# Changing a minibinder against a MutT/nudix family protein

The target is a MutT/nudix family protein from Gammaproteobacteria.

Target sequence: MSLDVVVLRLREEQIELLLERRERPPFEGSLQLPALRIDEERDRDLETALDRLLAEWSLGDSYREQVCSLGSRERDPRGWSTTLVYLCLVPPTTDLARGQWYPLQSLPALRLAFDHIQLVARALERLRVKSRYSTLPVHLLGEEFTLSELQRAYEIILQTPMNTAAFRKRIHRAEILCDTGRKRTGKQRPAILYRIEAPSCVLFDQVMNGAEG

Starting binder: SKFGKTPEGKLVEEAIPGNLSAKKILEMLKDPKFTDEEKEAIRNAAILQYGLNEDFKEDYDELMS

A model of the two together, with the target as the first chain:
């Protein structure tokens, strides 16, 4: 039994995926997701196994959630294989100890190992669907962010523009953000920096429908 | 662009960002004018765009068969 992690960041208006090149058969030279095989002697539970995996990639403090499980005879040429798929969201400034960032739109032209393209599709659908009713996009931002940055993350994930007034009204009504008392300054008008009240994902009471908020 | 020098390669480049319908993509996968590499990219684009969308389930099932 294995774990596979779809690690995403938002940078320069694009979602990027963490991949590394395989150096051994099967699929030598193809790109793969961060993964490990569960070790009964080291891993007391799935959370421990996931912590070990993320630590190997220096991502131990990142947001993570389980997406699905997949098991079949065909997904691995070496025999029957079962994996648990996790989504991991990181800030845009996350330094990599291992692997490289690939723009999501470049993935179709890349050669991914095993069924990893399907695992990515599962995690992207989770991100898209859950972002319509939760604060999940916050975890693609830094610790502090503006409402404009948060709105832009939602627009990129949902692939649709959103009405700014409606978006901000919904976010304020949910009472999920803390005003830090600081502002982002620079070439633009100063904007309030917010922080999410808790590190968890918070659910909305109504689903976002793109332009209608 | 990796594919964009021929009429076929230009259609592949349109498929990658999701600009082509599932039906058009299925037609391209059956067309012998596309190379194996081009068909792999088209298949990957379809998996990423349509793989979990119930409105395209019939087209997706045909794609994966």
């Amino acid at each position: 039994m294995s774990l596979d992690v779809v690690v995403l960041r938002l940078r320069e208006e694009q979602i990027e995926l963490l991949l590394e090149r395989r150096e051994r058969p099967p699929f030598e030279g193809s790109l793969q997701l961060p993964a490990l095989r569960i070790d009964e002697e080291r891993d007391r539970d799935l959370e421990t196994a996931l912590d070990r995996l993320l630590a190997e990639w220096s991502l131990g403090d990142s947001y993570r959630e389980q997406v699905c499980s997949l098991g079949s005879r065909e997904r691995d040429p070496r025999g029957w294989s079962t994996t648990l798929v996790y989504l991991c969201l990181v800030p845009p400034t996350t330094d990599l100890a291992r692997g490289q960032w690939y723009p999501l739109q470049s993935l179709p032209a890349l050669r991914l190992a095993f069924d990893h393209i399907q695992l990515v599709a599962r995690a992207l659908e989770r991100l898209r669907v859950k972002s319509r009713y939760s604060t999940l996009p916050v975890h693609l931002l830094g610790e502090e962010f503006t409402l404009s940055e948060l709105q832009r993350a939602y627009e990129i994930i949902l692939q649709t523009p959103m009405n700014t007034a409606a978006f901000r009204k919904r976010i304020h009504r949910a009472e999920i953000l803390c005003d830090t008392g600081r502002k982002r300054t620079g070439k633009q008008r100063p904007a309030i920096l917010y922080r999410i009240e808790a590190p968890s994902c918070v659910l909305f009471d109504q689903v976002m429908n793109g332009a209608e908020g | 662009s990796k594919f964009g020098k021929t009429p076929e390669g230009k259609l592949v480049e349109e498929a990658i960002p999701g600009n082509l319908s599932a039906k058009k993509i299925l037609e391209m996968l059956k067309d012998p004018k596309f190379t194996d590499e081009e068909k792999e990219a088209i298949r990957n684009a379809a998996i990423l765009q349509y793989g979990l969308n119930e409105d395209f389930k019939e087209d997706y099932d045909e794609l994966m068969s």

Every structure here is a computer model, and every effect on binding is predicted from those models rather than measured.

## I47N + L48W + M64S

The first candidate makes three changes to the starting binder. I47 and L48 sit in helix 3, where I47 rests on the target's I117 and Q118, and L48 on its P108, I117, V120 and A121. M64, in helix 4, only grazes the target's Q118.

Together the changes are predicted to hurt binding badly, and the model finds no reliable placement for the binder. Asparagine brings a polar group to a mostly nonpolar patch, and tryptophan may crowd it, but the effects cannot be separated. The starting binder remains the working design.

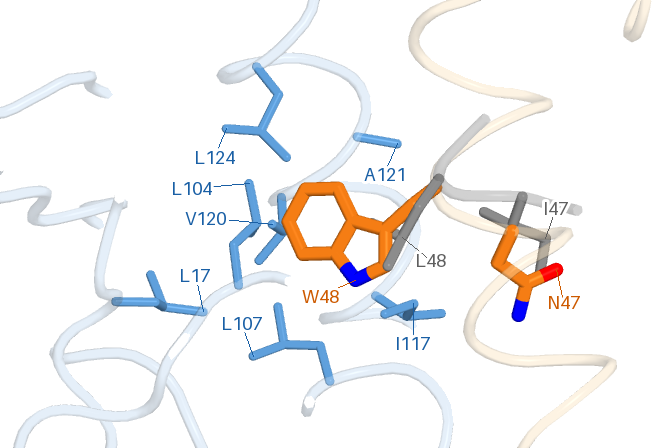
L48W and I47N near the target's L107, I117, V120 and A121, with old side chains in gray, new ones in orange and target residues in blue. Dashes in these pictures mark polar contacts in a single prediction; the text goes by what most predictions agree on, which may be fewer bonds.

## L48R

Here the binder's L48 changes alone, giving up the leucine that lies against the target's P108, I117, V120 and A121.

L48R is expected to weaken binding sharply, so it is dropped. No dependable pose emerges. The likely reason is that these nonpolar target residues suit a compact hydrocarbon side chain and offer nothing to compensate a buried charge.

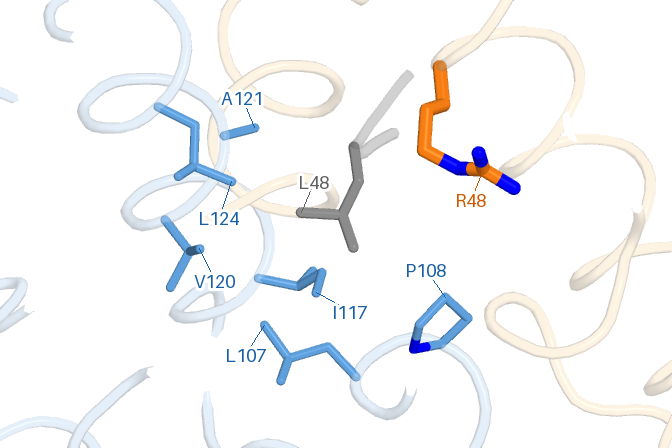
L48R beside the target's P108, I117, V120 and A121.

## K2H + A45R

The binder's K2, in the opening loop, brushes the target's A109. A45, in helix 3, sits against the target's P108.

The binder bearing K2H + A45R is predicted to stick less well than the working design, and is set aside. Its position on the target is uncertain. A long, charged arginine may not fit where alanine meets the proline ring, though K2H could also contribute.

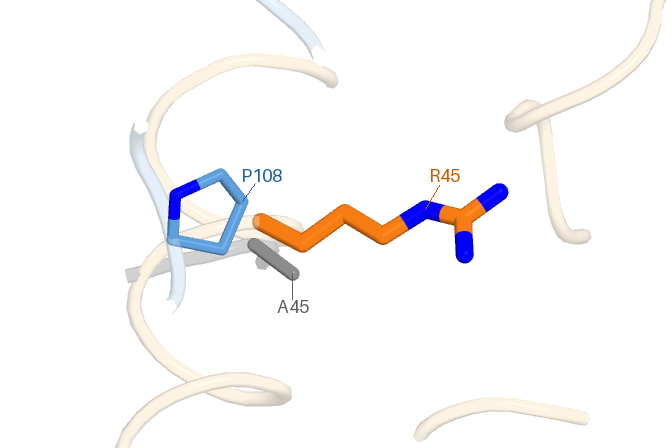
A45R next to the target's P108.

## I16Q + I47M

This candidate changes two binder isoleucines: I16 in helix 1, which touches the target's P108, and I47, which touches its I117 and Q118.

The pair is predicted to do serious harm to binding and is not kept. The model cannot place the binder with confidence. Glutamine makes one nonpolar contact polar, while methionine makes the other more flexible, and either might loosen the fit.

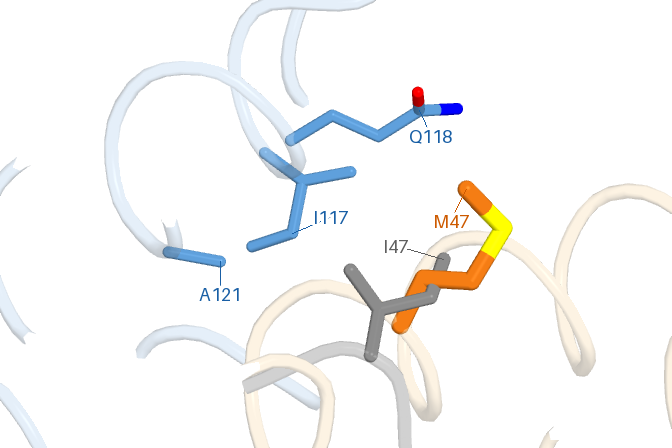
I47M near the target's I117, Q118 and A121.

## L48Y

Tyrosine now replaces the binder's L48, the helix 3 residue in contact with the target's P108, I117, V120 and A121.

L48Y is expected to weaken binding greatly, leaving the working design unchanged. There is no trustworthy pose. Since a largely nonpolar ring fares poorly just as arginine does, this site probably selects for leucine's size and shape as well as its hydrophobicity.

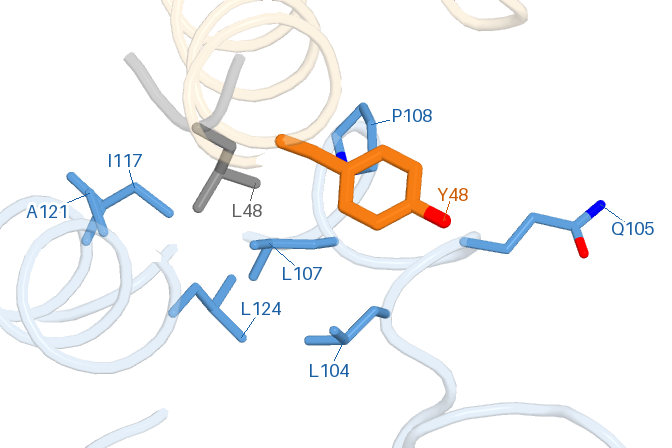
L48Y among the target's L107, P108, I117, A121 and L124.

## K2Q + A41V + I47L

The binder's K2 lies at the edge of the target's A109, and A41, in helix 3, scarcely reaches its P108 and A109. I47 leans on the target's I117 and Q118.

The binder with these changes is predicted to hold the target better, and it becomes the working design. V41 now presses on P108 and A109, L47 adds the target's A121 to its contacts, and Q2 has no lasting contact. The binder's L48 also gains a backbone hydrogen bond to the target's R128. Fuller nonpolar packing is a plausible explanation, although no single change can claim the gain.

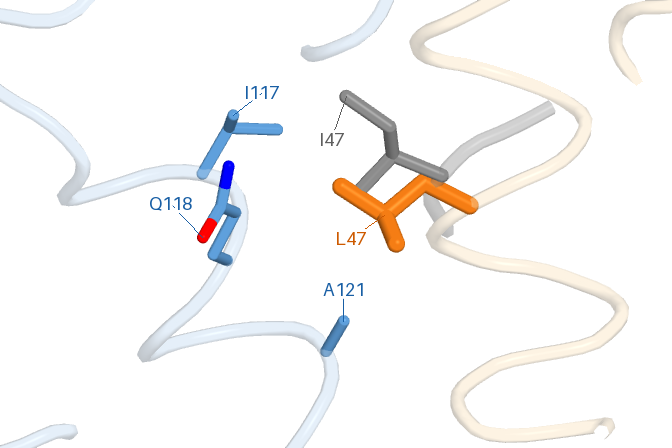
I47L against the target's I117, Q118 and A121.

## G9A + V41A

The binder's G9, in helix 1, makes no regular contact with the target. V41 covers the target's P108 and A109, and this candidate returns it to alanine.

The combination is predicted to hurt binding, so V41 and G9 stay. A9 remains off the interface, while A41 hardly reaches its two partners. This supports the idea that valine fills useful space, but an effect of G9A on the binder's fold is not excluded.

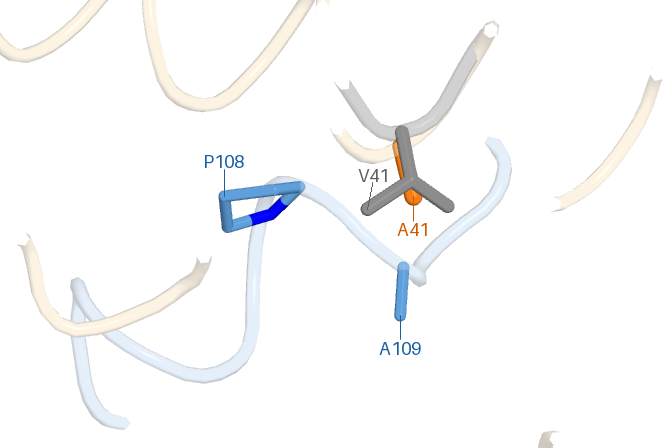
V41A beside the target's P108 and A109.

## E58K

This change reverses a charge in the binder's helix 4, where E58 has no consistent contact with the target.

E58K is expected to improve binding greatly and joins the working design. K58 makes no steady contact either, but the pose shifts. The binder's L52 now nestles against the target's L104 and L124. The backbone hydrogen bond to the target's R128 passes from the binder's L48 to G51, and L48 leaves the target's A121. The new leucine packing may account for the gain, though the contacts do not show why a charge reversal brings it about.

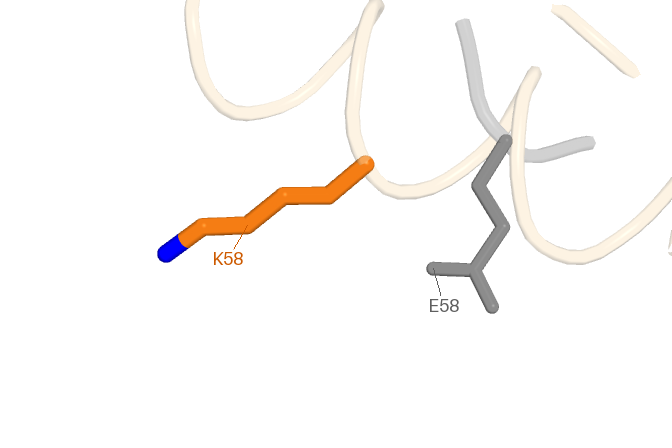
E58K on the binder, with no target residue near enough to be drawn.

## L47F + G51Y

Two aromatic rings enter the binder's helix 3. In the current pose L47 touches the target's Q118, and the backbone of G51 hydrogen-bonds to its R128.

The binder bearing both is predicted to stick far worse than the working design, and is discarded. F47 lies on the target's A121, and Y51 only skims R128. Three other links disappear: the hydrogen bonds from the binder's N44 to the target's P108 backbone and from N53 to the target's Q159, and the packing of the binder's K57 on the target's E125. The added bulk probably keeps the helix from seating closely.

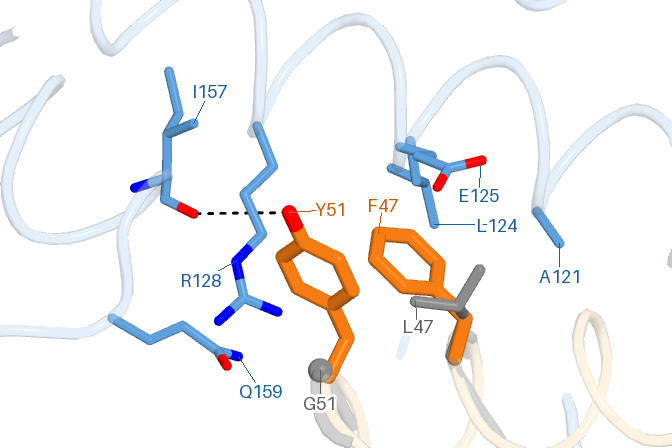
G51Y and L47F near the target's A121, L124, E125 and R128.

## L52E

Next is the binder's L52, at the end of helix 3, tucked against the target's L104 and L124.

Glutamate here is predicted to hurt binding severely, so leucine stays. E52 instead forms a salt bridge with the target's R122 and touches its E125. The binder's L48 recovers its earlier contacts with the target's A121 and R128, while G51, N53 and E54 lose their bonds to the target's R128, Q159 and R132, respectively. One new salt bridge apparently cannot replace the leucine packing and the polar network around it.

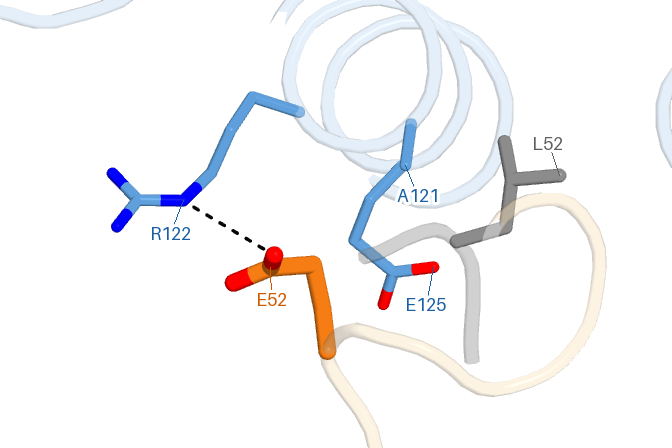
L52E near the target's A121, R122 and E125.

## V41N + E54N

The binder's V41 rests on the target's P108 and A109, and E54, in helix 4, forms a salt bridge with the target's R132.

V41N + E54N is expected to weaken binding and is not carried forward. N41 hydrogen-bonds to the target's R111, which the binder's E40 now touches too. N54 merely grazes the target's R128, and the binder's K57 leaves the target's E125. The new hydrogen bond seems a poor trade for a nonpolar contact and a charge pair.

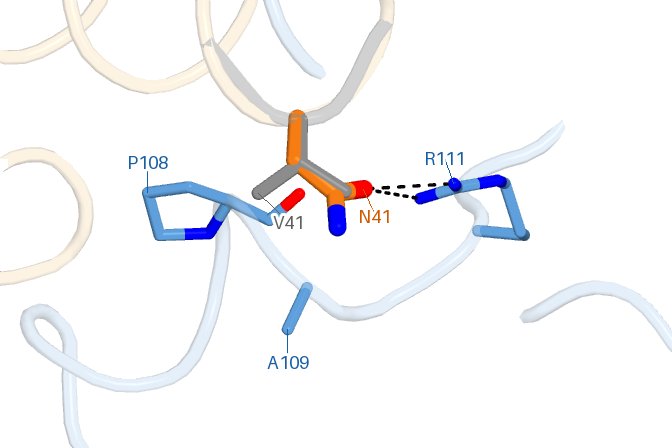
V41N beside the target's P108, A109 and R111.

## A45P + G51S + E54M

All three binder positions touch the target: A45 packs against P108, the G51 backbone bonds to R128, and E54 pairs with R132.

The binder carrying this trio is predicted to stick much more weakly, and the working design stands. No convincing pose is found. Proline can disrupt helix 3, serine adds a side chain at a close approach, and methionine cannot form a salt bridge. Any of these could matter.

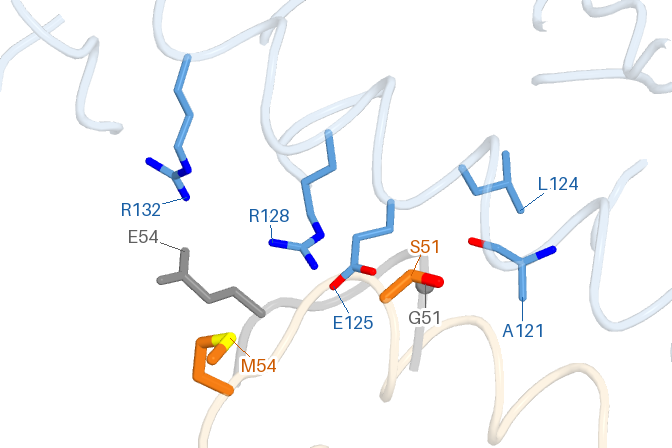
G51S and E54M near the target's E125, R128 and R132.

## Y50E

The binder's Y50, in helix 3, has only a glancing contact with the target's R128.

Swapping it for glutamate is predicted to make little difference to binding, and Y50 is retained. E50 hydrogen-bonds to R128 through its backbone. Elsewhere, the binder's I16 reaches the target's A109, and K57 forms a salt bridge with the target's E125. These extra contacts bring no clear gain, and the side chain at position 50 probably matters little to the interface.

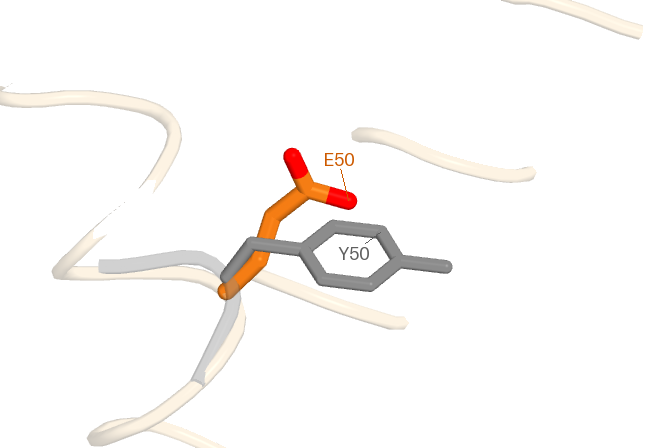
Y50E on the binder, with no target residue close enough to appear.

## V41A + E54P + K57R

The binder's V41 packs against the target's P108 and A109. In helix 4, E54 pairs with the target's R132 and K57 lies along its E125.

These changes are expected to weaken binding substantially, and none is kept. A41 barely reaches P108, and P54 touches the target's R128 in place of the salt bridge. R57 pairs with E125 but also comes close to the positive R128. The binder's L48 regains the target's A121, while L52 loses the target's L104 and N53 its bond to Q159. Lost anchors and charge repulsion likely outweigh the additions.

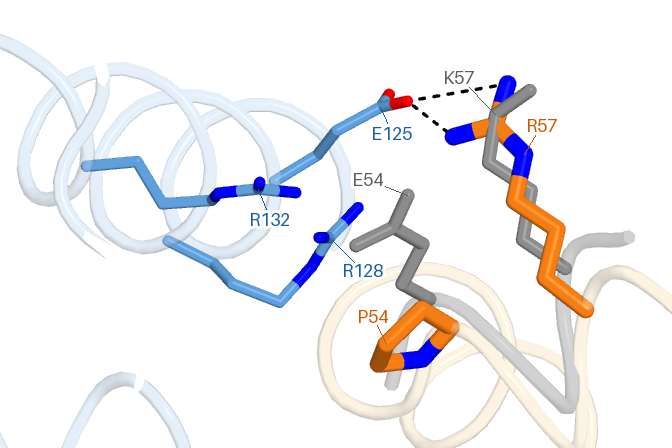
K57R and E54P near the target's E125, R128 and R132.

## G9A + N44A + G51Y

The binder's G9 is off the interface. N44, in helix 3, hydrogen-bonds to the backbone of the target's P108 and packs against P108 and I117. The G51 backbone bonds to the target's R128.

The binder with all three changes is predicted to stick less well, so it is passed over. It adopts a different pose, with A9 on the target's D115 and A44 on its A121 and R122. Y51 touches the target's I15, L104, I157 and Q159, and makes hydrogen bonds with Q105 and the I157 backbone. Losing N44 while enlarging G51 may displace the binder, and the many tyrosine contacts do not appear to compensate.

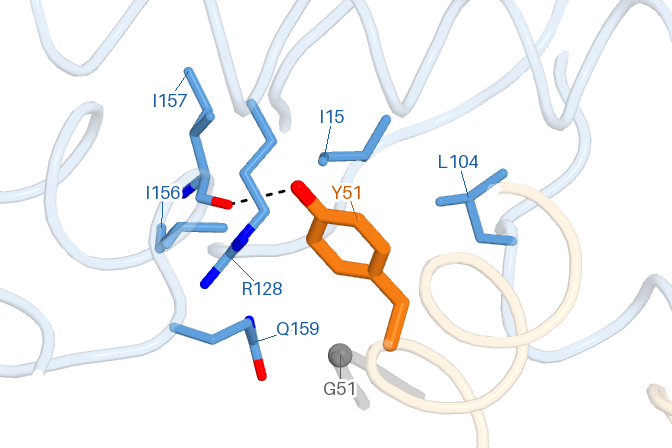
G51Y among the target's I15, L104, I157 and Q159.

## P17K + E40R

Neither the binder's P17, in helix 1, nor E40, in helix 3, keeps up a contact with the target.

The two changes are predicted to help binding, and both enter the working design. K17 stays off the interface. R40 hydrogen-bonds to the backbone of the target's A109 and L110 and lies against its R111, despite their like charges. The binder's E37 gains a salt bridge with R111, which may offset that repulsion. This network is a likely source of the gain, but removing a proline could also steady helix 1.

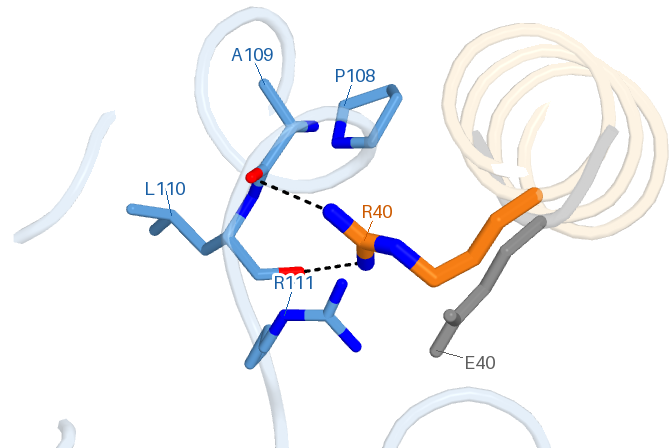
E40R beside the target's A109, L110 and R111.

## L48D + K57M

The binder's L48 now sits against the target's L107, P108 and I117, and K57 against its E125.

L48D + K57M is expected to weaken binding heavily and is dropped. The model settles on no reliable pose. Burying aspartate in a nonpolar patch is probably costly, in keeping with the other replacements of L48, though removing the positive charge near E125 may add to the loss.

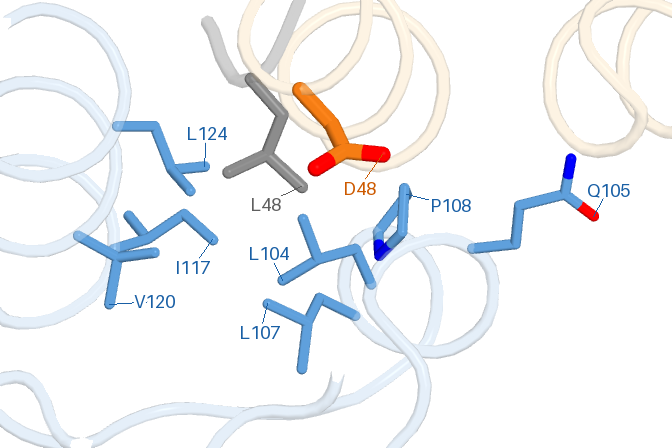
L48D among the target's L107, P108, I117 and V120.

## Q2Y

The binder's Q2, in the opening loop, just brushes the target's A109.

The binder bearing Q2Y is predicted to stick about as well as the working design, which keeps Q2. Y2 does pack against A109, but a contact from a flexible end of the chain may be too peripheral to matter.

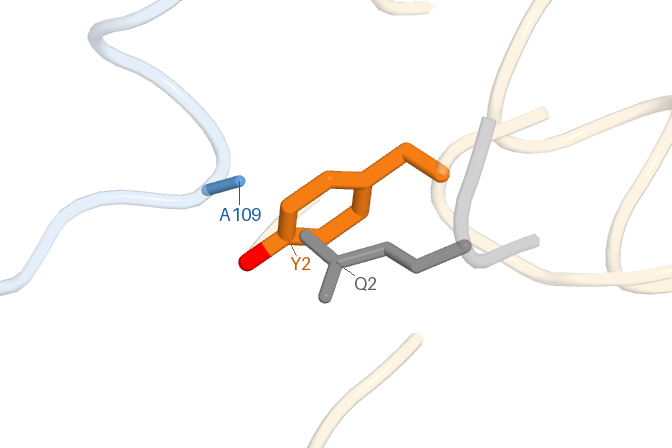
Q2Y next to the target's A109.

## The best design

The best design carries K2Q + P17K + E40R + A41V + I47L + E58K. It is predicted to bind far better than the starting binder, and its interface is modelled with confidence.

Final binder: SQFGKTPEGKLVEEAIKGNLSAKKILEMLKDPKFTDEEKRVIRNAALLQYGLNEDFKKDYDELMS

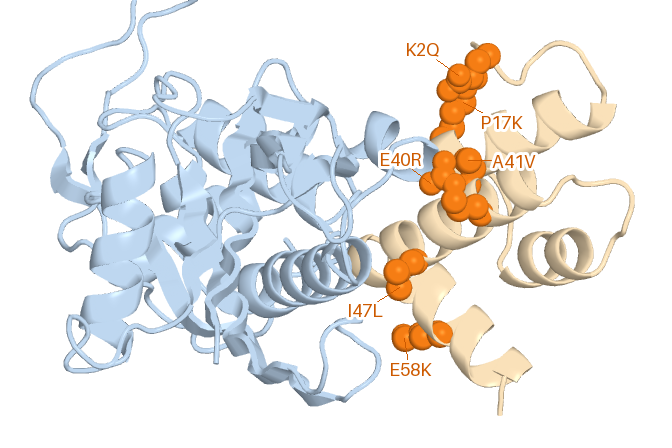
The whole complex, with the target in pale blue, the binder in pale orange and the side chains that differ from the start as orange spheres.

## What this target wants from a binder

The predictions favor a helix that lays modest nonpolar side chains across the target. Binder L48 meets the target's L107, P108 and I117, and binder L52 meets its L104 and L124. These two leucines have the clearest support, since each suffers when changed alone. Around them, the binder's I16, V41 and A45 cover the target's P108, and L47 lies on its I117, Q118 and A121.

Polar contacts frame this core. The favored design bonds binder N44 to the target's P108 backbone, R40 to its A109 and L110 backbone, and E37 to its R111. At the other end, a glycine at binder position 51 allows backbone bonds to the target's E125 and R128, while binder N53, E54 and K57 meet the target's Q159, R132 and E125. Lysine at binder position 58 is also favored, apparently through an indirect effect on the pose. Positions 2 and 50 tolerate the single changes tried.

The predictions argue against charges or aromatic rings at binder position 48 and against glutamate at 52. On weaker evidence from combined changes, they also disfavor alanine or asparagine at 41, arginine or proline at 45, anything larger than glycine at 51, and losing N44 or E54. A new salt bridge or hydrogen bond is not expected to help when it costs the core its fit.